The target is the bacterial DNA starvation/stationary phase protection protein Dps.

Target sequence: MFDTRNDLPANVRTQVIELLNARLADAIDLGTQTKHAHWNVKGPNFIALHELFDQVAEHLEDHIDTIAERVTALGGTARGTLAAVARATTLRARCTPKHERRGSAHR

Starting nanobody, numbered sequentially rather than by an antibody scheme: QVQLVESGGGLVQAGGSLRLSCAASGFTFSIYIMAWYRQAPGKEREWVAAISPLGDLTKYADSVKGRFTISRDNAKNTVYLQMNSLKPEDTAVYYCYVIAYGDYWGQGTQVTVSA

Predicted complex (target, then binder):
């Protein structure tokens, strides 16, 4: 059972929860992309890049918490597991590529 | 489809200045770290500068610190590199790059610094 947190009708509150959970998935996906880049940075300037990536990741973790807390404050369930994120993220097209669409083949 | 289009390169005398621009499209520009890289003839591509999504944090390679300034305008989906006190060793093709998104590179813009 929800209660109204900010005068929204129940159907609008549900739509806001779904929007926030979509943004939560995007934010979590971006966080993992940023950590992936952090682990894989090369070259003599890697310390400066590590510092920037760490600072951005910290700000993003705060944003993730804020989104999730907003979802639960509205009576929803924050959907932040890796499987849920993989299904919901919009940060990259998730399509079945043809062979030529696997552009990494040119390496 | 990600597109990165660099511009603003050219021939300049040592000690001079250039301002590079990179117009970006095909992704949510404002949430990604943006960077400039460069590649001189016969050398590997090297990182030059990077800027946080909001523009409030910047980092530079030691070779350009104090001379180059990275900035961005999220309303225009554009990242910039102001290059001052240019030296012949800054001669390279300059590329903008989206950190963490994938291996997408534009055509680059040639910067040539004559002695």
């Amino acid at each position: 059972m929800f209660d109204t947190r900010n005068d929204l009708p129940a159907n609008v509150r549900t739509q806001v929860i779904e929007l926030l959970n979509a943004r939560l998935a995007d934010a979590i996906d971006l966080g993992t992309q940023t950590k992936h880049a952090h682990w894989n940075v090369k070259g003599p300037n890697f310390i400066a890049l590590h510092e920037l990536f760490d600072q951005v990741a910290e700000h993003l973790e705060d944003h993730i918490d804020t989104i999730a807390e907003r979802v639960t404050a509205l009576g929803g369930t924050a959907r932040g597991t890796l499987a849920a994120v993989a299904r919901a993220t919009t940060l990259r097209a998730r399509c079945t590529p043809k062979h030529e669409r696997r552009g990494s083949a040119h390496r | 489809q990600v597109q990165l289009v660099e511009s603003g390169g050219g021939l300049v005398q040592a000690g001079g200045s250039l301002r590079l621009s990179c117009a970006a499209s095909g992704f949510t520009f404002s949430i990604y770290i943006m960077a400039w890289y460069r590649q001189a003839p016969g050398k590997e591509r090297e990182w030059v500068a990077a800027i946080s999504p909001l523009g409030d944090l910047t980092k530079y390679a030691d070779s350009v610190k104090g001379r180059f300034t990275i900035s961005r305008d999220n309303a225009k989906n554009t990242v910039y590199l102001q290059m001052n006190s240019l030296k012949p060793e800054d001669t390279a093709v300059y590329y903008c790059y989206v950190i963490a998104y994938g291996d997408y590179w534009g055509q680059g813009t040639q910067v040539t610094v004559s002695a």

Nothing here is measured in a lab: the structures and the effect of each change are all computer predictions.

What happens with A100→S, in the binder's CDR3 loop? Predicted binding stays about the same. Serine rests against target Q33 as alanine does, and the loss of a backbone hydrogen bond to target R92 has no evident cost. The starting nanobody remains the best design so far.

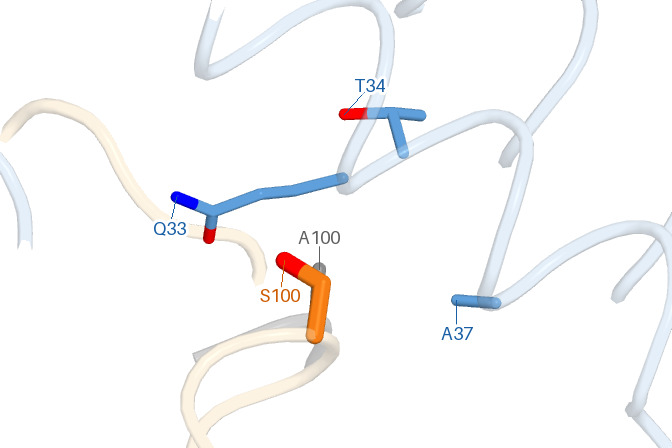
A100→S, with the old side chain in gray, the new one in orange, and target Q33, T34 and A37 in blue. Here and below, any dashes link polar atoms that lie close in one sampled model; the text counts only contacts that most of the models share.

How does the binder take A50→T in CDR2? This change is predicted to impair binding severely. Alanine only grazes target L49 and L52, yet with threonine the model cannot place the binder with confidence. A branched, polar side chain may fit badly beside these leucines, though there is no reliable structure to confirm it. Alanine stays.

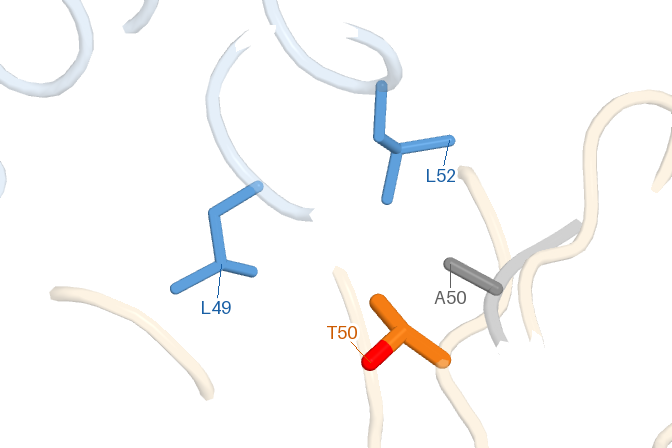
A50→T beside target L49 and L52.

What does I99→Y do in CDR3? It gives a better predicted binder. Isoleucine lies against target F53, whereas tyrosine meets target Q33, H36 and A37 and hydrogen bonds to H36. A ring tipped with a hydroxyl plausibly suits this partly polar stretch of helix. The binder also shifts: its A100 eases away from target Q33, its Y32 settles against that residue, and its Y101 gains a hydrogen bond to target D29 and a backbone one to Q33. This becomes the best design so far.

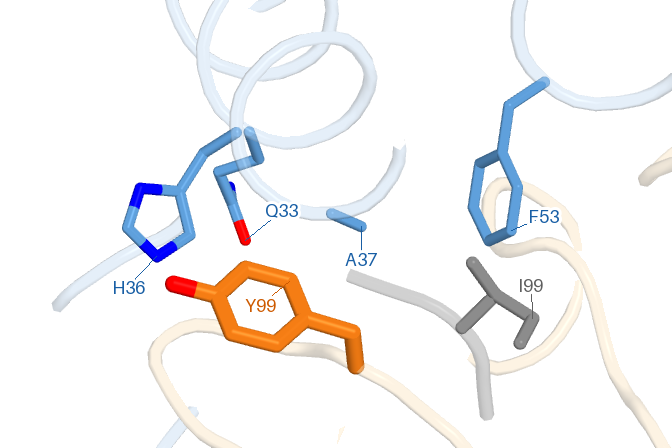
I99→Y among target Q33, H36, A37 and F53.

What if the same position then takes Y99→G? The design is less likely to bind, by the model. With no side chain, glycine keeps none of the contacts with target Q33, H36 and A37, and it may also make the loop floppier. Tyrosine is retained.

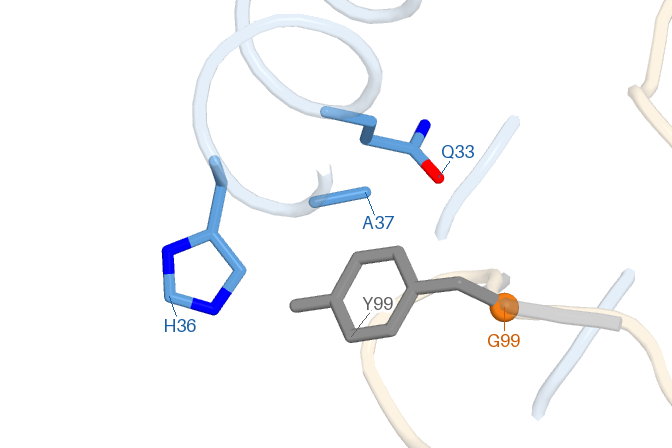
Y99→G with target Q33, H36 and A37.

How does S52→D in CDR2 fare? Predicted binding is essentially unchanged. Serine and aspartate both just skim target L52 and V56, so the new charge probably stays exposed enough to be tolerated. The change is not kept.

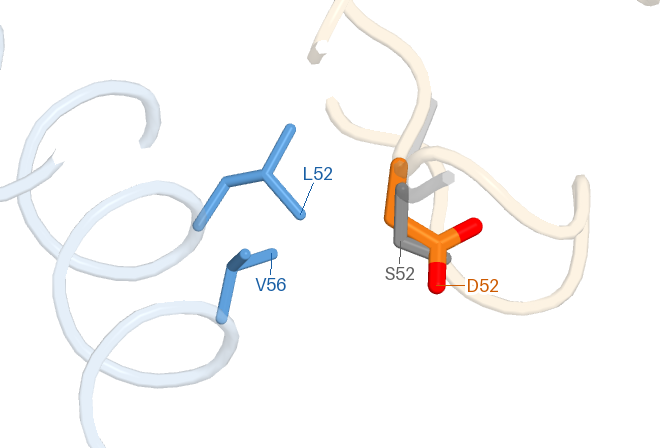
S52→D near target L52 and V56.

What comes of pairing T28→W in CDR1 with A100→F in CDR3? The pair is predicted to improve binding. Threonine hardly reaches target R94, while tryptophan lies against both L91 and R94. Phenylalanine turns alanine's faint contact with target Q33 and C95 into close packing with L91 and C95, and binder Y101 now also presses against target D29. The two rings may help by burying nonpolar surface around target L91, although this trial cannot divide the credit. Both enter the best design so far.

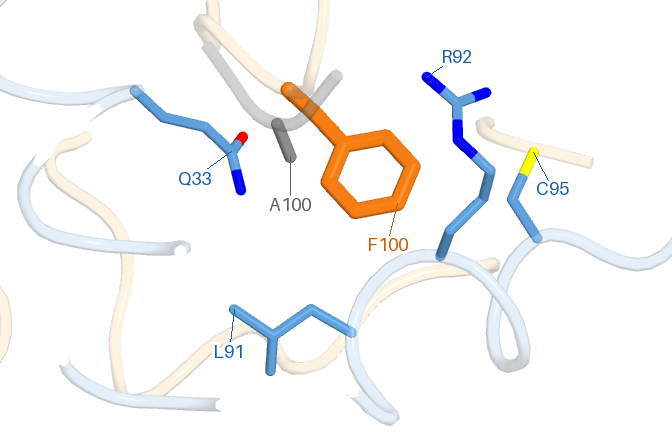
A100→F with target Q33, L91, R92 and C95.

What follows from G26→R in CDR1, A50→S in CDR2 and Y101→F in CDR3? The result is a much poorer predicted binder. Binder position 26 still only brushes target R94 and C95, as position 50 does target L49 and L52. Phenylalanine keeps tyrosine's packing against target D29, Q33, L91 and R92, but loses the hydrogen bonds to D29 and the R92 backbone. The missing hydroxyl is a reasonable suspect, though the other changes may contribute. All three are dropped.

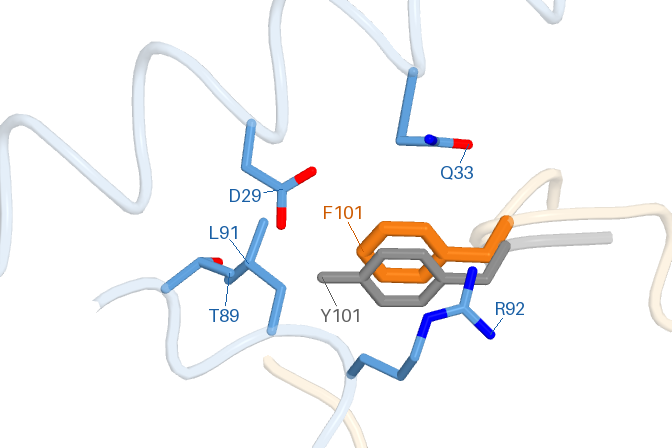
Y101→F among target D29, Q33, T89, L91 and R92.

What is the effect of A50→D in CDR2? It is predicted to impair binding. Aspartate makes fuller contact with target L52 than alanine does, and binder I33 also reaches L52, while binder L57 leaves target Q55. Pressing a charged group against leucine probably costs more than the contact returns. Together with the threonine trial, this suggests that the site disfavors larger, polar side chains, and A50 stays.

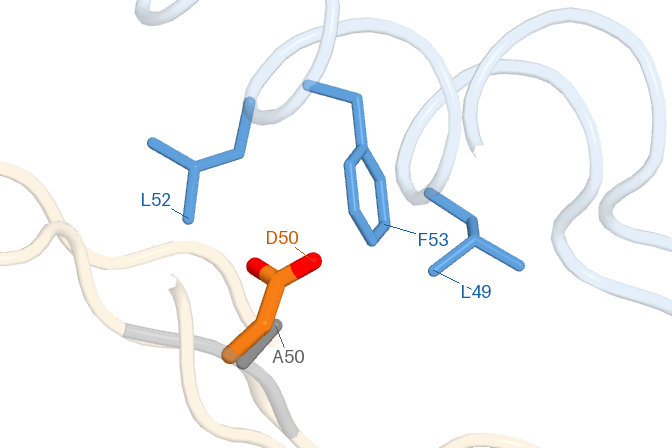
A50→D beside target L49, L52 and F53.

How do G26→V in CDR1 and L57→W in CDR2 work together? By the model, the design is far less likely to bind. Valine loses glycine's slight contact with target R94 and C95. Leucine sits against target L52 and Q55, whereas tryptophan lies farther along, on Q55, V56 and H59. Elsewhere, binder Y32 loses its packing with target L30 and Q33 and its hydrogen bond to Q33. That loss may explain the result, but either change could cause it, and neither is kept.

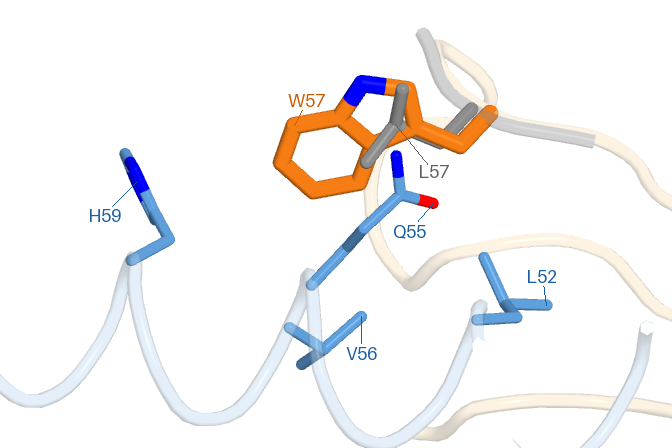
L57→W with target L52, Q55, V56 and H59.

What about L57→A with K59→L, both in CDR2? They make a poorer predicted binder. Alanine gives up target Q55 and scarcely reaches L52. Leucine at binder position 59 covers target A48 and L52 as lysine does, but cannot form its salt bridge with target E51. Either loss could matter, and the pair is set aside.

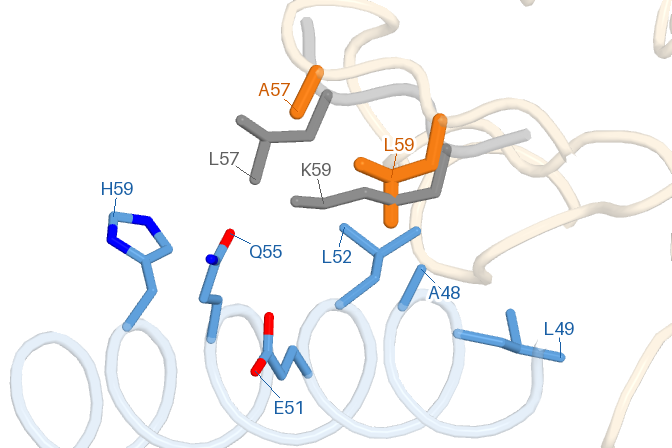
K59→L and L57→A with target A48, L49, E51, L52, Q55 and H59.

Where do Y32→T in CDR1 and Y101→F and Y104→S in CDR3 lead? They are predicted to impair binding greatly. Threonine lacks tyrosine's hold on target L30 and Q33, and of the many contacts at binder position 101, only the one with target L91 survives. Position 104 has no lasting contact in either form. The binder shifts, and its W28 leaves target L91 and R94 for R23. This suggests that binder Y32 and Y101 help set the orientation, and all three tyrosines stay.

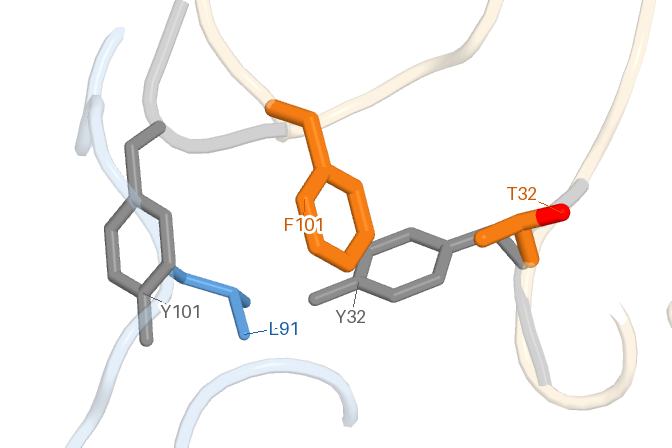
Y101→F and Y32→T with target L91, the old binder overlaid on the new pose.

What does P53→F do in CDR2? Binding becomes less likely, by the model. Both side chains rest on target V56, so the contacts do not explain the difference. Proline's rigid ring may help shape the loop, and it is retained.

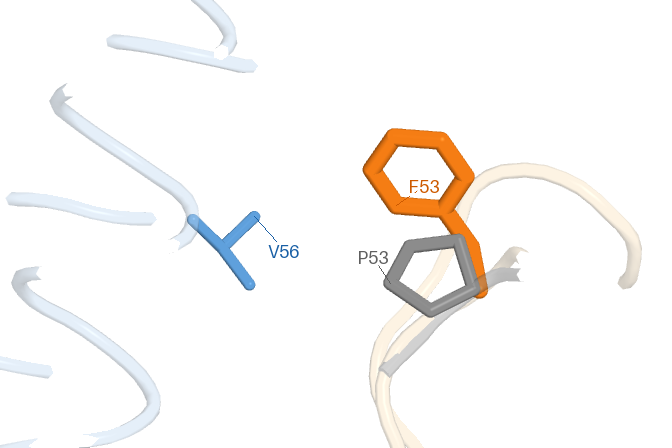
P53→F next to target V56.

And if P53→Y in CDR2 comes with Y99→R and F100→S in CDR3? This is a far poorer predicted binder. The new tyrosine still meets target V56. Arginine keeps a hydrogen bond to target H36 and contact with A37, but not the packing against Q33 and H36. Serine surrenders the close fit with target L91 and C95, and binder Y101 loses its backbone hydrogen bond to target Q33. Thinner CDR3 packing and the missing proline may both count, and nothing is carried forward.

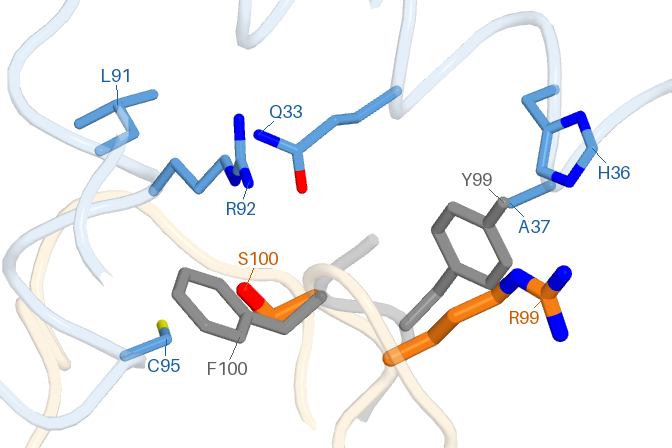
Y99→R and F100→S with target Q33, H36, A37, L91, R92 and C95.

How does the design respond to W28→T in CDR1 with Y99→A and D103→G in CDR3? It is about as likely to bind as before, by the model. Threonine retains only a light touch on target R94, alanine trades target Q33, H36 and A37 for F53, and binder position 103 has no stable contact either way. Binder I33 gains target L52. The contacts do not readily explain why losing two large rings is tolerated, but W28 and Y99 appear dispensable in this combination. The best design so far keeps both, along with D103.

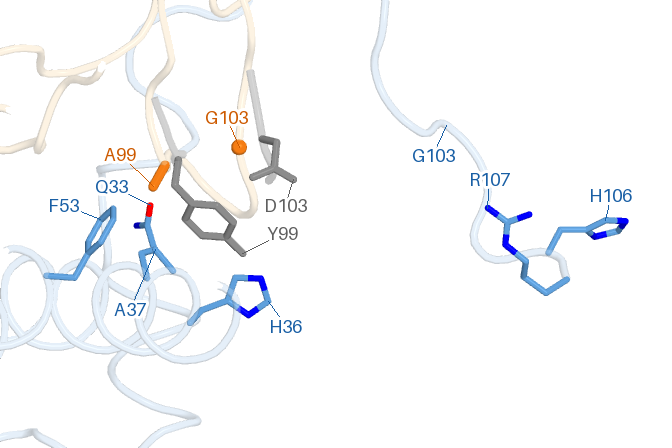
Binder changes Y99→A and D103→G, with target residues including Q33, H36, A37 and F53.

What results from Y32→T in CDR1 with S52→Y and P53→L in CDR2? The set is predicted to impair binding sharply. Beforehand, binder Y32 engages target L30 and Q33, while binder S52 and P53 lie by target V56. Afterward, the model finds no dependable arrangement for the complex. Lost tyrosine contacts, crowding in CDR2 and removal of the proline are all possible causes. The changes are discarded.

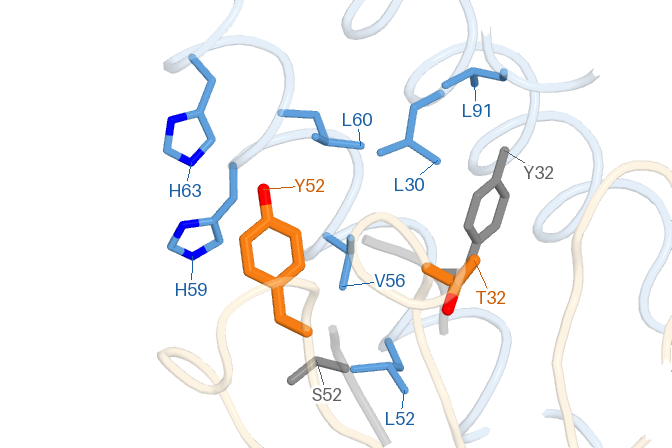
S52→Y and Y32→T with target residues including L30, L52, V56 and H59.

What happens when L57→M in CDR2 joins Y99→S and D103→W in CDR3? Predicted binding holds roughly level. Methionine preserves leucine's contacts with target L52 and Q55 and adds H59. Serine only brushes target Q33, A37 and F53, but tryptophan reaches target H36, N40 and R107 from a previously idle position. The new ring may make up for the one removed. The best design so far is unchanged.

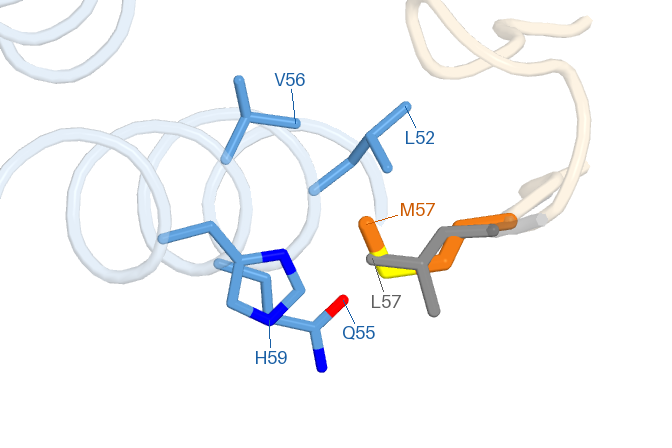
L57→M with target L52, Q55, V56 and H59.

How does I33→V in CDR1 fare alongside S52→T and K59→I in CDR2? The design is more likely to bind, by the model. Valine keeps isoleucine's contacts with target F53 and V56, and threonine sits more snugly against target L52 than serine does. Isoleucine at binder position 59 still covers target A48 and L52, without the salt bridge to E51. The binder shifts, bringing its framework Y37 onto target L49 and its E44 and E46 onto target P44, while its P53 leaves target V56 and its L57 leaves target Q55. Compact, branched side chains may fit this largely nonpolar helix face better, though no single change can be credited. All three enter the best design so far.

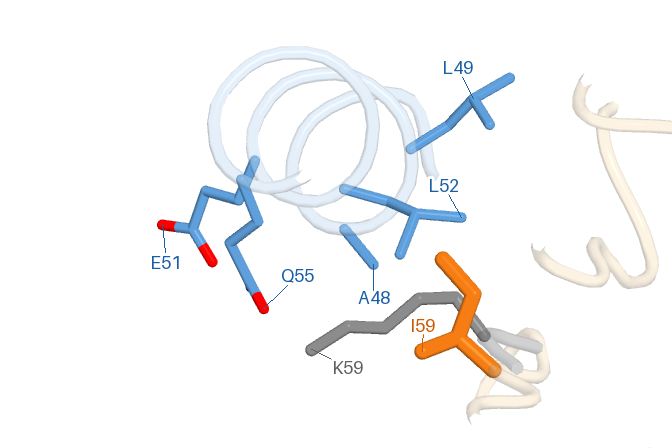
K59→I with target A48, L49, E51, L52 and Q55.

What do F27→L and I31→L in CDR1 do with Y97→I in CDR3? They yield a much poorer predicted binder, which sits differently on the target. Binder position 31 keeps target L30 but loses L91, position 97 loses a glancing contact with target F53, and position 27 has no persistent contact before or after. These small losses hardly account for so large an effect; perhaps the two aromatic residues support the loops from within. None of the changes is kept.

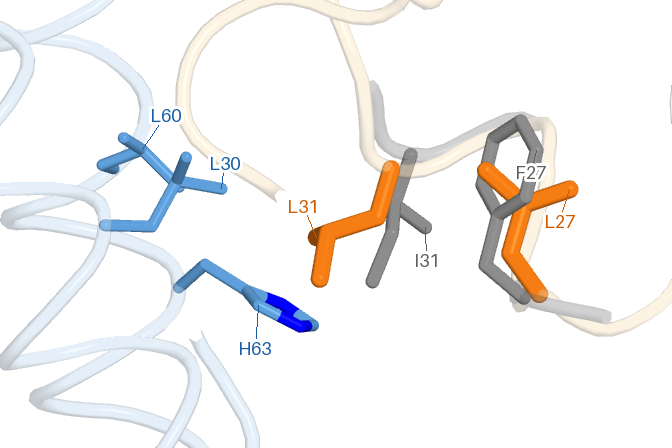
I31→L and F27→L with target L30, L60 and H63, the old binder overlaid on the new pose.

The best design overall carries T28→W, I33→V, S52→T, K59→I, I99→Y and A100→F. It is a far better predicted binder than the starting nanobody, and its interface is modelled with confidence.

Final sequence: QVQLVESGGGLVQAGGSLRLSCAASGFWFSIYVMAWYRQAPGKEREWVAAITPLGDLTIYADSVKGRFTISRDNAKNTVYLQMNSLKPEDTAVYYCYVYFYGDYWGQGTQVTVSA

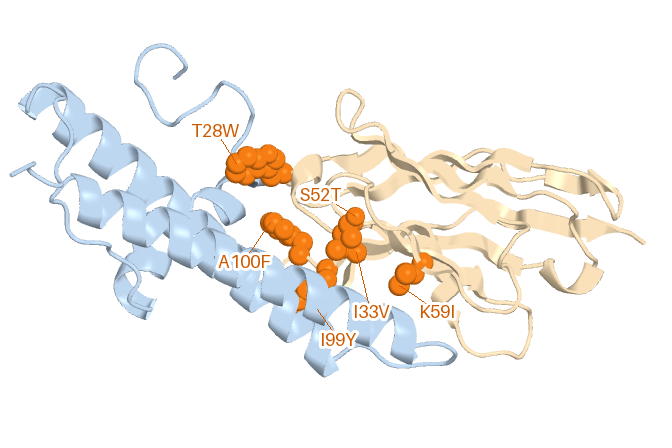
The whole final complex, with the target in pale blue, the binder in pale orange and the side chains that differ from the start as orange spheres.

Against this target, the predictions favor a binder that covers two patches. The first, around target D29, L30, Q33 and L91, suits aromatic side chains. Binder Y32 and Y101 combine ring packing with hydrogen bonds, while W28, I31 and F100 gather around target L91. At binder position 99, tyrosine is favored over isoleucine or glycine, although alanine and serine are tolerated alongside certain other changes.

The second patch, the helix face of target A48, L49, L52, F53 and V56, suits modest, mostly nonpolar loop residues: binder V33, A50, T52, L57 and I59. The binder's framework extends this surface through Y37 and W47, with E44 and E46 at the loop around target P44. A salt bridge to target E51 appears optional.

The predictions argue against threonine or aspartate at binder position 50 and against swapping P53 for a bulky residue. With less certainty, since the changes come in groups, they also discourage tryptophan or alanine at binder position 57, shrinking Y32, removing the hydroxyl of Y101, and altering F27, I31 and Y97 together.